Antibody Fv variants against a Flavobacteriales nucleotide pyrophosphohydrolase

The target is a nucleotide pyrophosphohydrolase from Flavobacteriales, possibly just one domain of it. The site spans two helices, the loop joining them and the end of the chain.

Target sequence: MDKKKILQLILEERQKQDEKWGEQNHNIYKWLAILGEEVGEVNKAVLEDNYKDVIDELVQIGAVTVAMIESLERNRK

Starting Fv: VH: QVQLQQWGAGLLKPSETLSLTCAVYGGSFRGYAFSWIRQPPGKGLEWIGEIHPFGVTFYNPSLKSRVTMSVDTSKNQFSLKVSSVTAADTAVYFCARVQAENQAMDVWGKGTTVTVSS VL: QSVLTQPPSASGTPGQRVSISCSGSSSNIGLMSVWWYQQLPGTAPKLLIFNNNRRPSGVPDRFSGSKSGTSASLAISGLRSEDEADYYCAAQEYDGPGDVFGTGTKVTVL

This is the structural model for those sequences.
């Protein structure tokens, strides 16, 4: 799987997040907590020896990072 | 069905430490944050604090010096302590599970009435 | 701690539309999303609306939320007797990790 395909998976997940959650605006403290939860999910998937879940949770980290940047840019004081 | 059950001593004297525990049944504990909220008699809701994965904890600044929260992952439980209570701490105390992705309190306990005597 | 201001009460007859306002500031509602909670008499709060206008599964579509500027609104269309409850808005603060609740609105069905 090349870089272009990986970035496409992240974009698709970002679009799904908007459909599911709508526009999310959180402060930096809550965004960092959300991101930390996704890292925990990767650790869980590794411990369960589930390669597909590891990739899926890494895609989640990428999507959350994009959402976080979008939110911080919208709410720049 | 996910349920939160909560317990702890409901009648305290001034200066004692309030201690409440909440357990998650019928659903996931890992990957969620957990919060405590209180409601004085006839009053609105007041956020006390929450604990996130990896042990990150946030407290209401007005209560921070007296409040500690903890998690026991082996028992799917989380706890609240409020030291040096006064009559102002009389309230119904709720525990809640927080959905990580949208930060909503999606499941609430039934509440524990705490009375601090005069 | 900051607080979000709501009218103390609102009322309507069955079938009417009732709206509840929630006033905040640029540092909370102005920048952050809004949640709504329903508290039936003698019970714990229940999530009603998240992220301004999203309904969790099981919440009827007669409940709707909106946000404009530093204010938010919850609307209840087709008012029913079971909607008699206290309603609270909530938001994050921009410059801290805490949640802020509204003062609460008691909805009475006449």
């Amino acid at each position: 799987m090349d870089k272009k395909k990986i970035l496409q998976l992240i974009l698709e997940e970002r679009q799904k997040q908007d459909e599911k959650w709508g526009e999310q605006n959180h402060n930096i403290y809550k965004w960092l907590a959300i991101l930390g939860e996704e890292v925990g999910e990767v650790n869980k998937a590794v411990l369960e020896d589930n390669y597909k879940d590891v990739i899926d949770e890494l895609v989640q980290i990428g999507a959350v990072t994009v959402a976080m940047i979008e939110s911080l840019e919208r709410n720049r004081k | 069905q996910v349920q939160l059950q909560q317990w702890g001593a409901g009648l305290l004297k001034p200066s004692e430490t309030l201690s409440l525990t909440c357990a998650v049944y019928g659903g996931s504990f890992r990957g969620y944050a957990f919060s405590w909220i209180r409601q004085p008699p006839g009053k609105g809701l007041e956020w006390i604090g929450e604990i996130h994965p990896f042990g990150v904890t946030f407290y209401n600044p007005s209560l921070k010096s007296r409040v500690t929260m903890s998690v026991d992952t082996s028992k799917n439980q989380f706890s609240l302590k409020v030291s040096s209570v006064t009559a102002a701490d009389t309230a119904v105390y709720f525990c809640a599970r927080v959905q990580a992705e949208n930060q909503a309190m999606d499941v609430w306990g039934k509440g524990t009435t705490v009375t601090v005597s005069s | 701690q900051s607080v979000l201001t709501q009218p103390p009460s609102a009322s309507g007859t069955p079938g009417q539309r009732v709206s509840i306002s929630c006033s905040g500031s640029s540092s909370n509602i102005g920048l952050m999303s809004v949640w709504w909670y329903q508290q039936l008499p003698g019970t714990a709060p229940k999530l009603l609306i998240f992220n301004n206008n999203r309904r969790p599964s099981g919440v009827p579509d007669r409940f709707s939320g909106s946000k404009s500027g530093t204010s938010a609104s919850l609307a209840i269309s087709g008012l029913r007797s079971e909607d008699e409850a206290d309603y609270y808005c909530a938001a994050q603060e921009y410059d801290g990790p805490g949640d802020v609740f509204g003062t609460g609105t008691k909805v009475t069905v006449l």

All structures and binding outcomes here come from computation, with nothing measured. Numbering runs sequentially along each chain rather than by an antibody scheme. Binder residues carry VH or VL, and the rest are the target's. Each variant is built on and compared with the template, the best design so far.

1. The first variant pairs VH P53V with VL G96D. The proline rests against Glu37, and the glycine's backbone hydrogen-bonds to Asn27. The predicted outcome is a complex of about the same stability, so the template stays. The valine only grazes Glu37, though VH His52 gains a hydrogen bond to it. The aspartate keeps the Asn27 bond, presumably because that needs only the main chain.

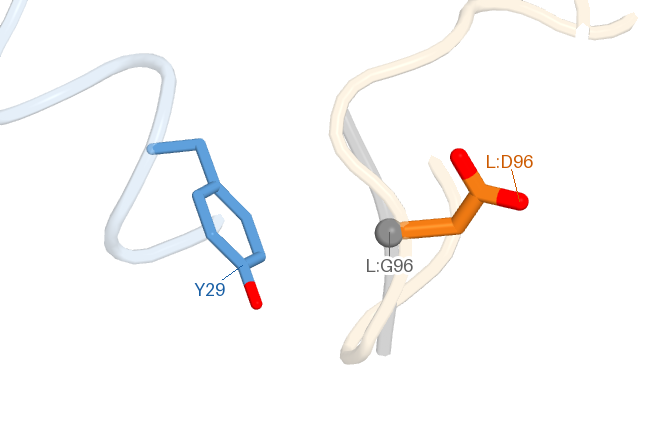
VL G96D near target Tyr29, with the old side chain gray, the new one orange and target residues blue. Here and below, any dashes link polar atoms that lie close in one sampled model; the description keeps to bonds found in a majority of the models.

2. VH F58Y adds a hydroxyl to the CDR-H2 ring lying against Tyr29. The computed verdict is neutral, and the edit is dropped. Tyrosine makes the same contact, which suggests that the ring does the work.

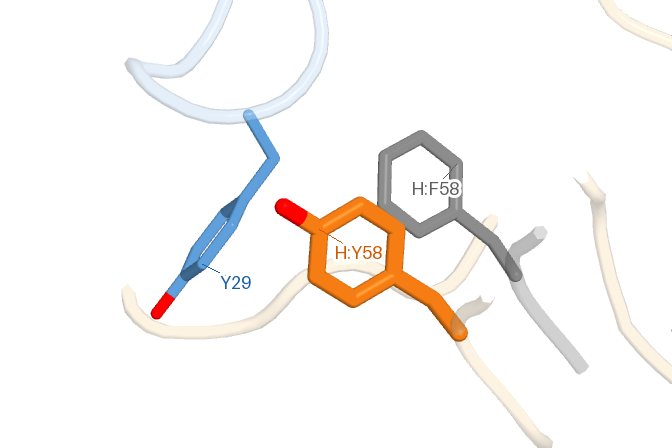
VH F58Y beside target Tyr29.

3. VH F54L replaces a ring touching Gly36 and Val39, while VL D99A removes a carboxylate paired with Lys30. If we introduce both, we see looser predicted binding, and we keep the template. The variant cannot be placed reliably, so there are no new contacts to read. Losing the salt bridge is a plausible cause, but neither edit is tested alone.

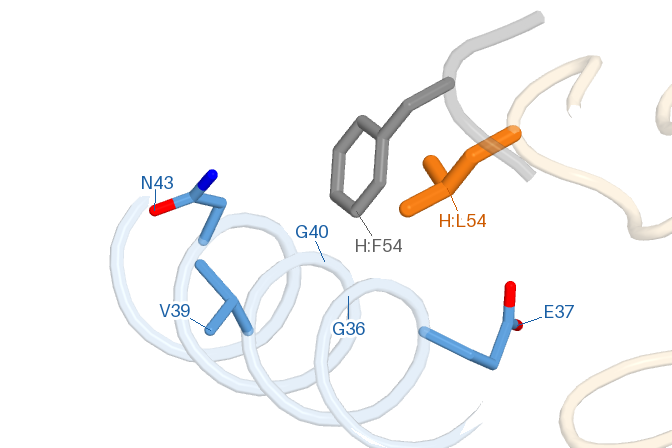
VH F54L with target Gly36, Glu37, Val39, Gly40 and Asn43.

4. VH E50R and VH P53D change Lys30's other salt-bridge partner and the proline on Glu37. This variant is predicted to be a far weaker binder than the template and is discarded. Again no dependable binding geometry emerges. Repulsion seems likely, since the earlier arrangement would put arginine by a lysine and aspartate by a glutamate.

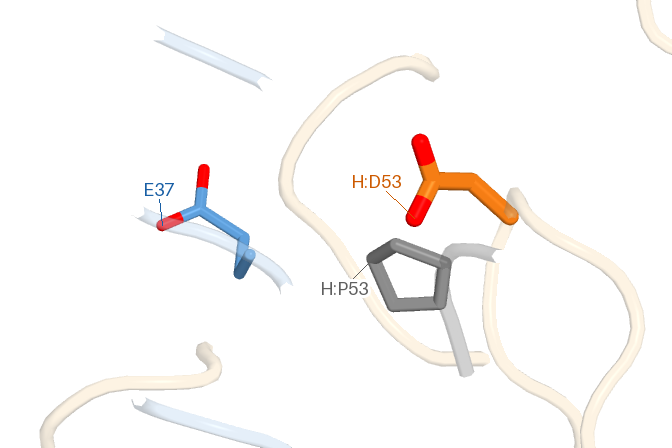
VH P53D near target Glu37, with the variant laid onto the earlier design's pose.

5. VH F54R comes with VL Q92E. The phenylalanine covers Gly36 and Val39; the glutamine hydrogen-bonds to His26 and the Asn27 backbone, and touches Lys30. After these edits the Fv is expected to bind as before, so neither is kept. The glutamate preserves the glutamine's contacts and the arginine lies on Gly40, while VH Arg30 sits near the like-charged Lys44. Small gains and losses may cancel.

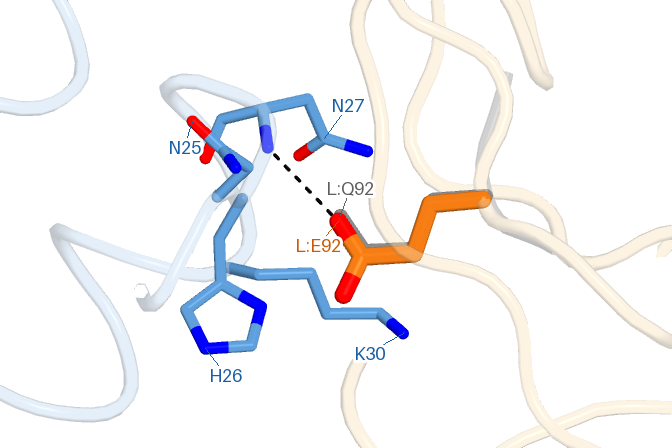
VL Q92E among target Asn25, His26, Asn27 and Lys30.

6. VH F54R now accompanies VL L31R. The phenylalanine still covers Gly36 and Val39, and the CDR-L1 leucine touches Asn75 and Lys77, with its backbone bonded to Asn75. The prediction is an improved binder, which becomes the template. VH Arg54 contacts Glu37 and bonds to it through its own backbone, VL Arg31 adds a hydrogen bond to the Asn75 backbone, and VH Arg30 gains a salt bridge with Glu41. Added polar contacts at both ends of the site probably help, though neither edit is isolated.

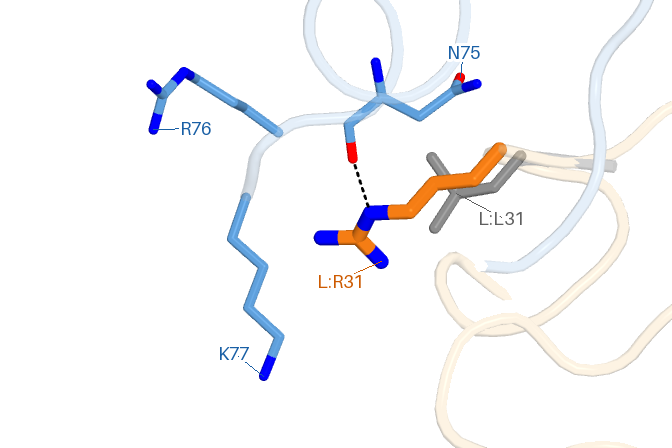
VL L31R beside target Asn75, Arg76 and Lys77.

7. Next are VH R30K and VH E101H. The arginine pairs with Glu41 but lies close to Lys44; the CDR-H3 glutamate leans on Trp21, with its backbone bonded to His26. The modelled outcome is a more stable complex, and both edits carry forward. VH Lys30 still touches Glu41 and forms a salt bridge with Glu57, while VH His101 keeps the old contacts and adds a hydrogen bond to Gln24. Less repulsion from Lys44, or one less acid facing an acidic target, could explain the gain.

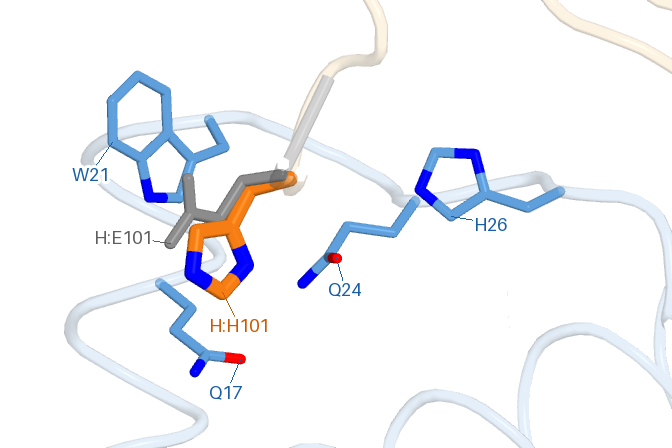
VH E101H with target Gln17, Trp21, Gln24 and His26.

8. VL D95N neutralizes a CDR-L3 aspartate that pairs with Lys77. The computed verdict is neither gain nor loss, and the template stands. The asparagine merely brushes Tyr29, and the bond from VH His101 to Gln24 also goes. A salt bridge to the last residue of the chain may be too exposed or mobile to matter much.

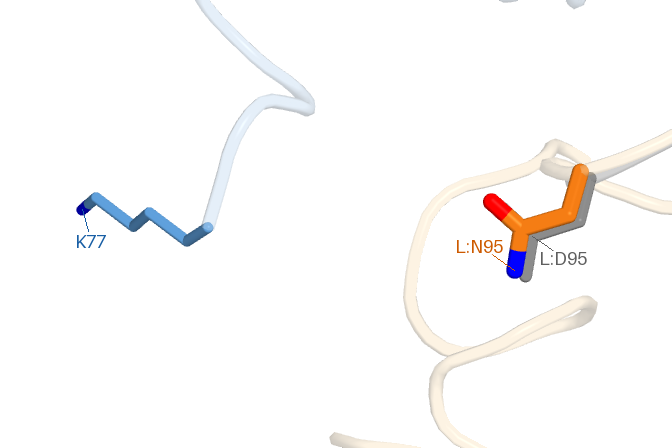
VL D95N near target Lys77.

9. VH H52F replaces the histidine lying on Ala33 and Glu37. If we make this edit, we see tighter predicted binding, and the variant becomes the template. Phenylalanine keeps both contacts and reaches Ile34, although VH His101 loses its Gln24 bond. Here the credit belongs to one edit, probably because a larger, nonpolar ring better suits this hydrophobic patch of helix.

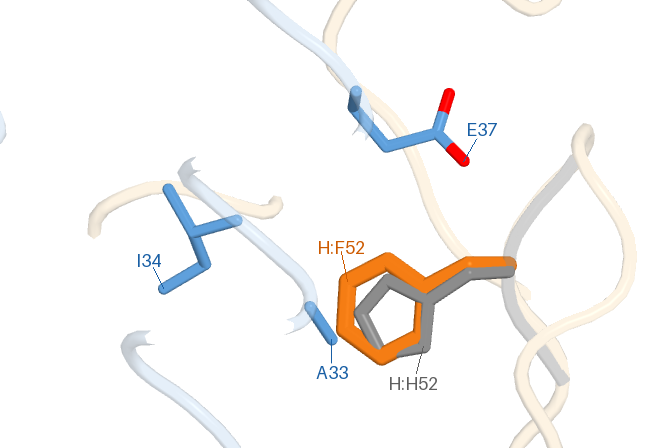
VH H52F against target Ala33, Ile34 and Glu37.

10. VH R54S is combined with VL F50W. By now the arginine forms salt bridges with Glu37 and Glu41 and bonds to the backbone of Glu37 and Gly40; the framework phenylalanine touches Trp21. In predicted binding this variant is much like the template, which stays. Serine hydrogen-bonds to Glu37, and tryptophan keeps the Trp21 contact. Either those salt bridges are worth less than they look, or the larger ring compensates.

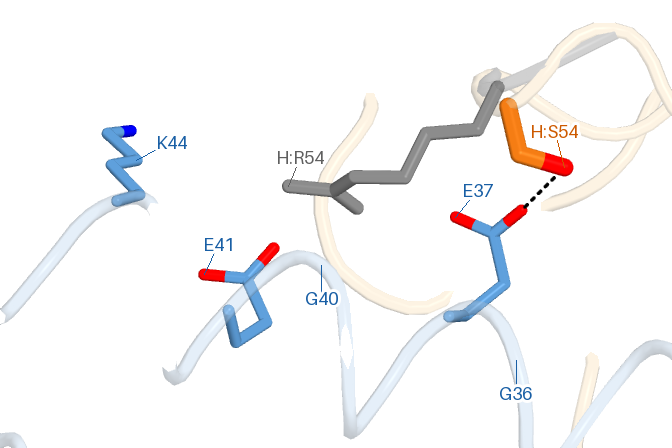
VH R54S with target Gly36, Glu37, Gly40, Glu41 and Lys44.

11. VH N102T and VL S33N alter an asparagine resting on Trp21 and a serine that scarcely reaches Glu23 and Asn25. After these edits the Fv is expected to bind more tightly, and both join the template. The threonine stays on Trp21, while VL Asn33 hydrogen-bonds to Asn25 and to the Glu23 backbone, which VL Asn51 lets go. The longer reach into the loop is an attractive explanation, but the threonine may contribute too.

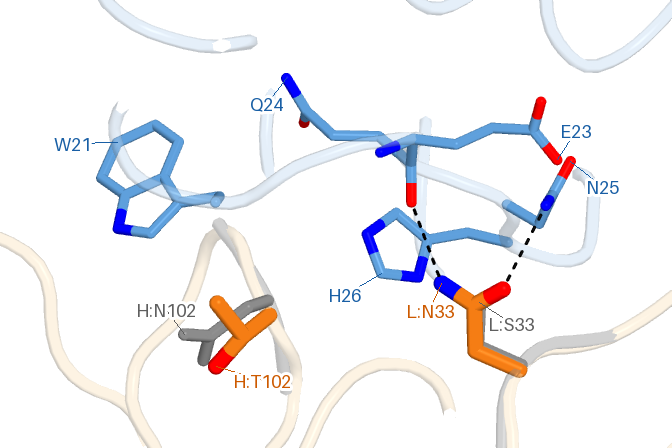
VL S33N and VH N102T with target Trp21, Glu23, Gln24, Asn25 and His26.

12. VL F50V shrinks the framework residue against Trp21. The prediction is an equivalent binder, so the phenylalanine stays. Valine makes no consistent target contact, suggesting that this one is dispensable while other residues surround Trp21.

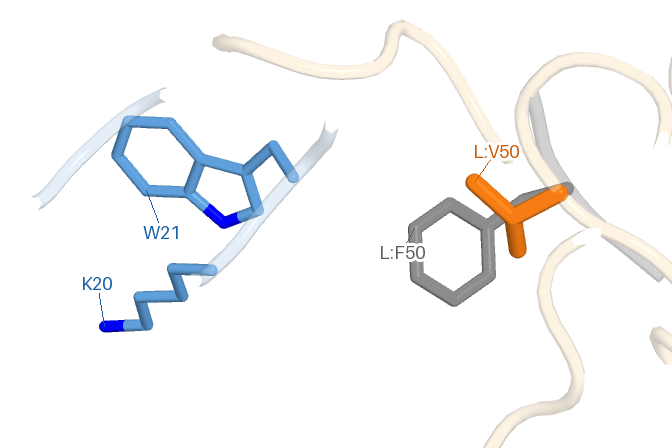
VL F50V near target Lys20 and Trp21.

13. VH A100M and VH Q103M both fall in CDR-H3. The alanine just grazes His26 and Ile34; the glutamine touches His26 and hydrogen-bonds to Lys30. The modelled outcome leaves the complex about as stable, and neither edit is retained. VH Met100 contacts Ile34 and Glu37, and VH Met103 contacts His26, Lys30 and Ile34. The extra packing may only repay the lost hydrogen bond.

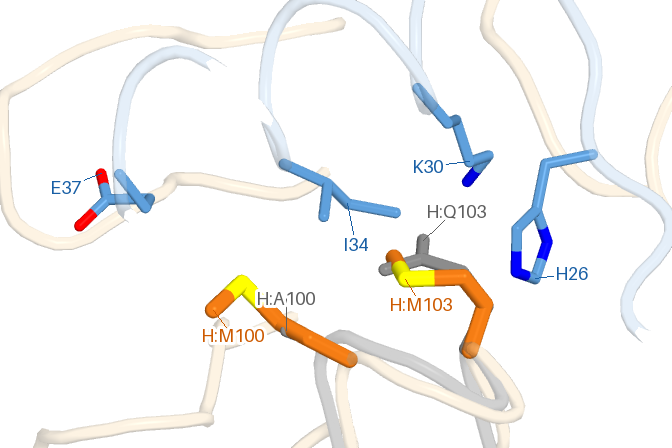
VH Q103M and VH A100M with target His26, Lys30, Ile34 and Glu37.

14. VL Y94T removes a tyrosine that lies against Asn75 and bonds to its backbone. The computed verdict is neutral, leaving the template as it is. Threonine only skims Asn27, and VL Arg31 also loses its bond to the Asn75 backbone. Individual contacts at this edge appear to count for little.

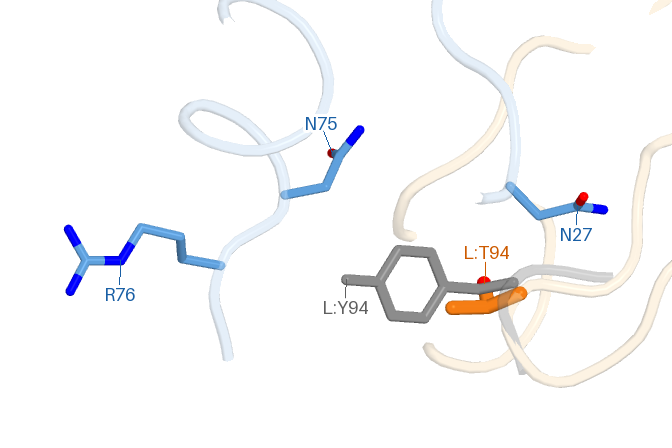
VL Y94T with target Asn27, Asn75 and Arg76.

15. VH E50Y and VL G96L replace the glutamate paired with Lys30 and the glycine whose backbone bonds to Asn27. If we introduce them, we see looser predicted binding, so both are dropped. Tyrosine touches and hydrogen-bonds to Lys30, leucine keeps the backbone bond, and VH His101 gains bonds to Gln17 and Trp21. A neutral hydroxyl is probably a poor substitute for the carboxylate, although leucine could also strain its loop.

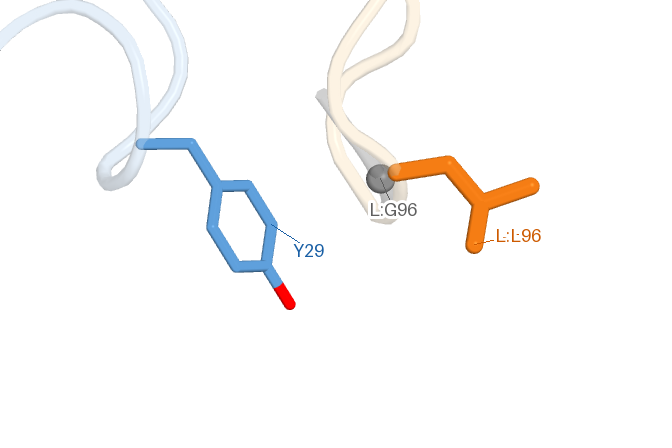
VL G96L near target Tyr29.

The best design is variant 11, predicted to bind far better than the start. It carries VH R30K, H52F, F54R, E101H and N102T, with VL L31R and S33N.

Final Fv: VH: QVQLQQWGAGLLKPSETLSLTCAVYGGSFKGYAFSWIRQPPGKGLEWIGEIFPRGVTFYNPSLKSRVTMSVDTSKNQFSLKVSSVTAADTAVYFCARVQAHTQAMDVWGKGTTVTVSS VL: QSVLTQPPSASGTPGQRVSISCSGSSSNIGRMNVWWYQQLPGTAPKLLIFNNNRRPSGVPDRFSGSKSGTSASLAISGLRSEDEADYYCAAQEYDGPGDVFGTGTKVTVL

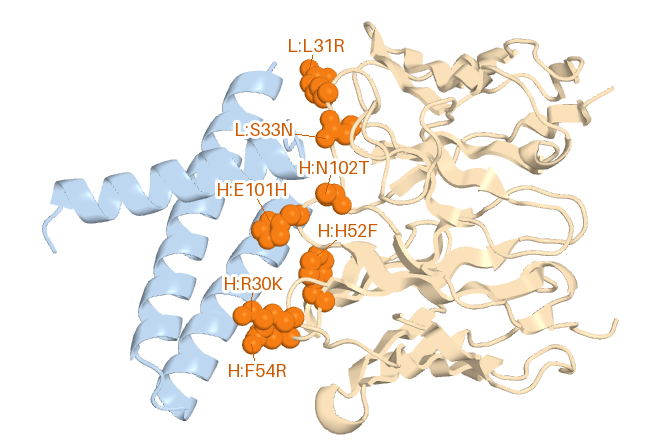
The whole final complex, with the target pale blue, the binder pale orange and side chains that differ from the start as orange spheres.

The predictions favor acids at VH 50 and VL 99, both paired with the target's Lys30. Every variant predicted to weaken loses one of them, though always alongside a second edit. On that same helix they favor phenylalanine at VH 52 over Ala33 and Glu37, the only gain traced to a single edit. Either phenylalanine or tyrosine serves at VH 58 against Tyr29.

Around Trp21 and the following loop, the favored design offers histidine at VH 101, threonine at VH 102 and hydrogen-bonding side chains at VL 33 and VL 92, while the CDR-L3 backbone holds Asn27. It sets VH Lys30 and VH Arg54 against target glutamates and VL Arg31 against Asn75, though these arrive in paired edits and serine appears tolerable at VH 54.

The edits tried at VL 50, VL 94 and VL 95 change little, as does extra methionine packing in CDR-H3. What the predictions discourage is removing the negative charge around the target's Lys30, and above all combining a base at VH 50 with an acid at VH 53, beside Glu37.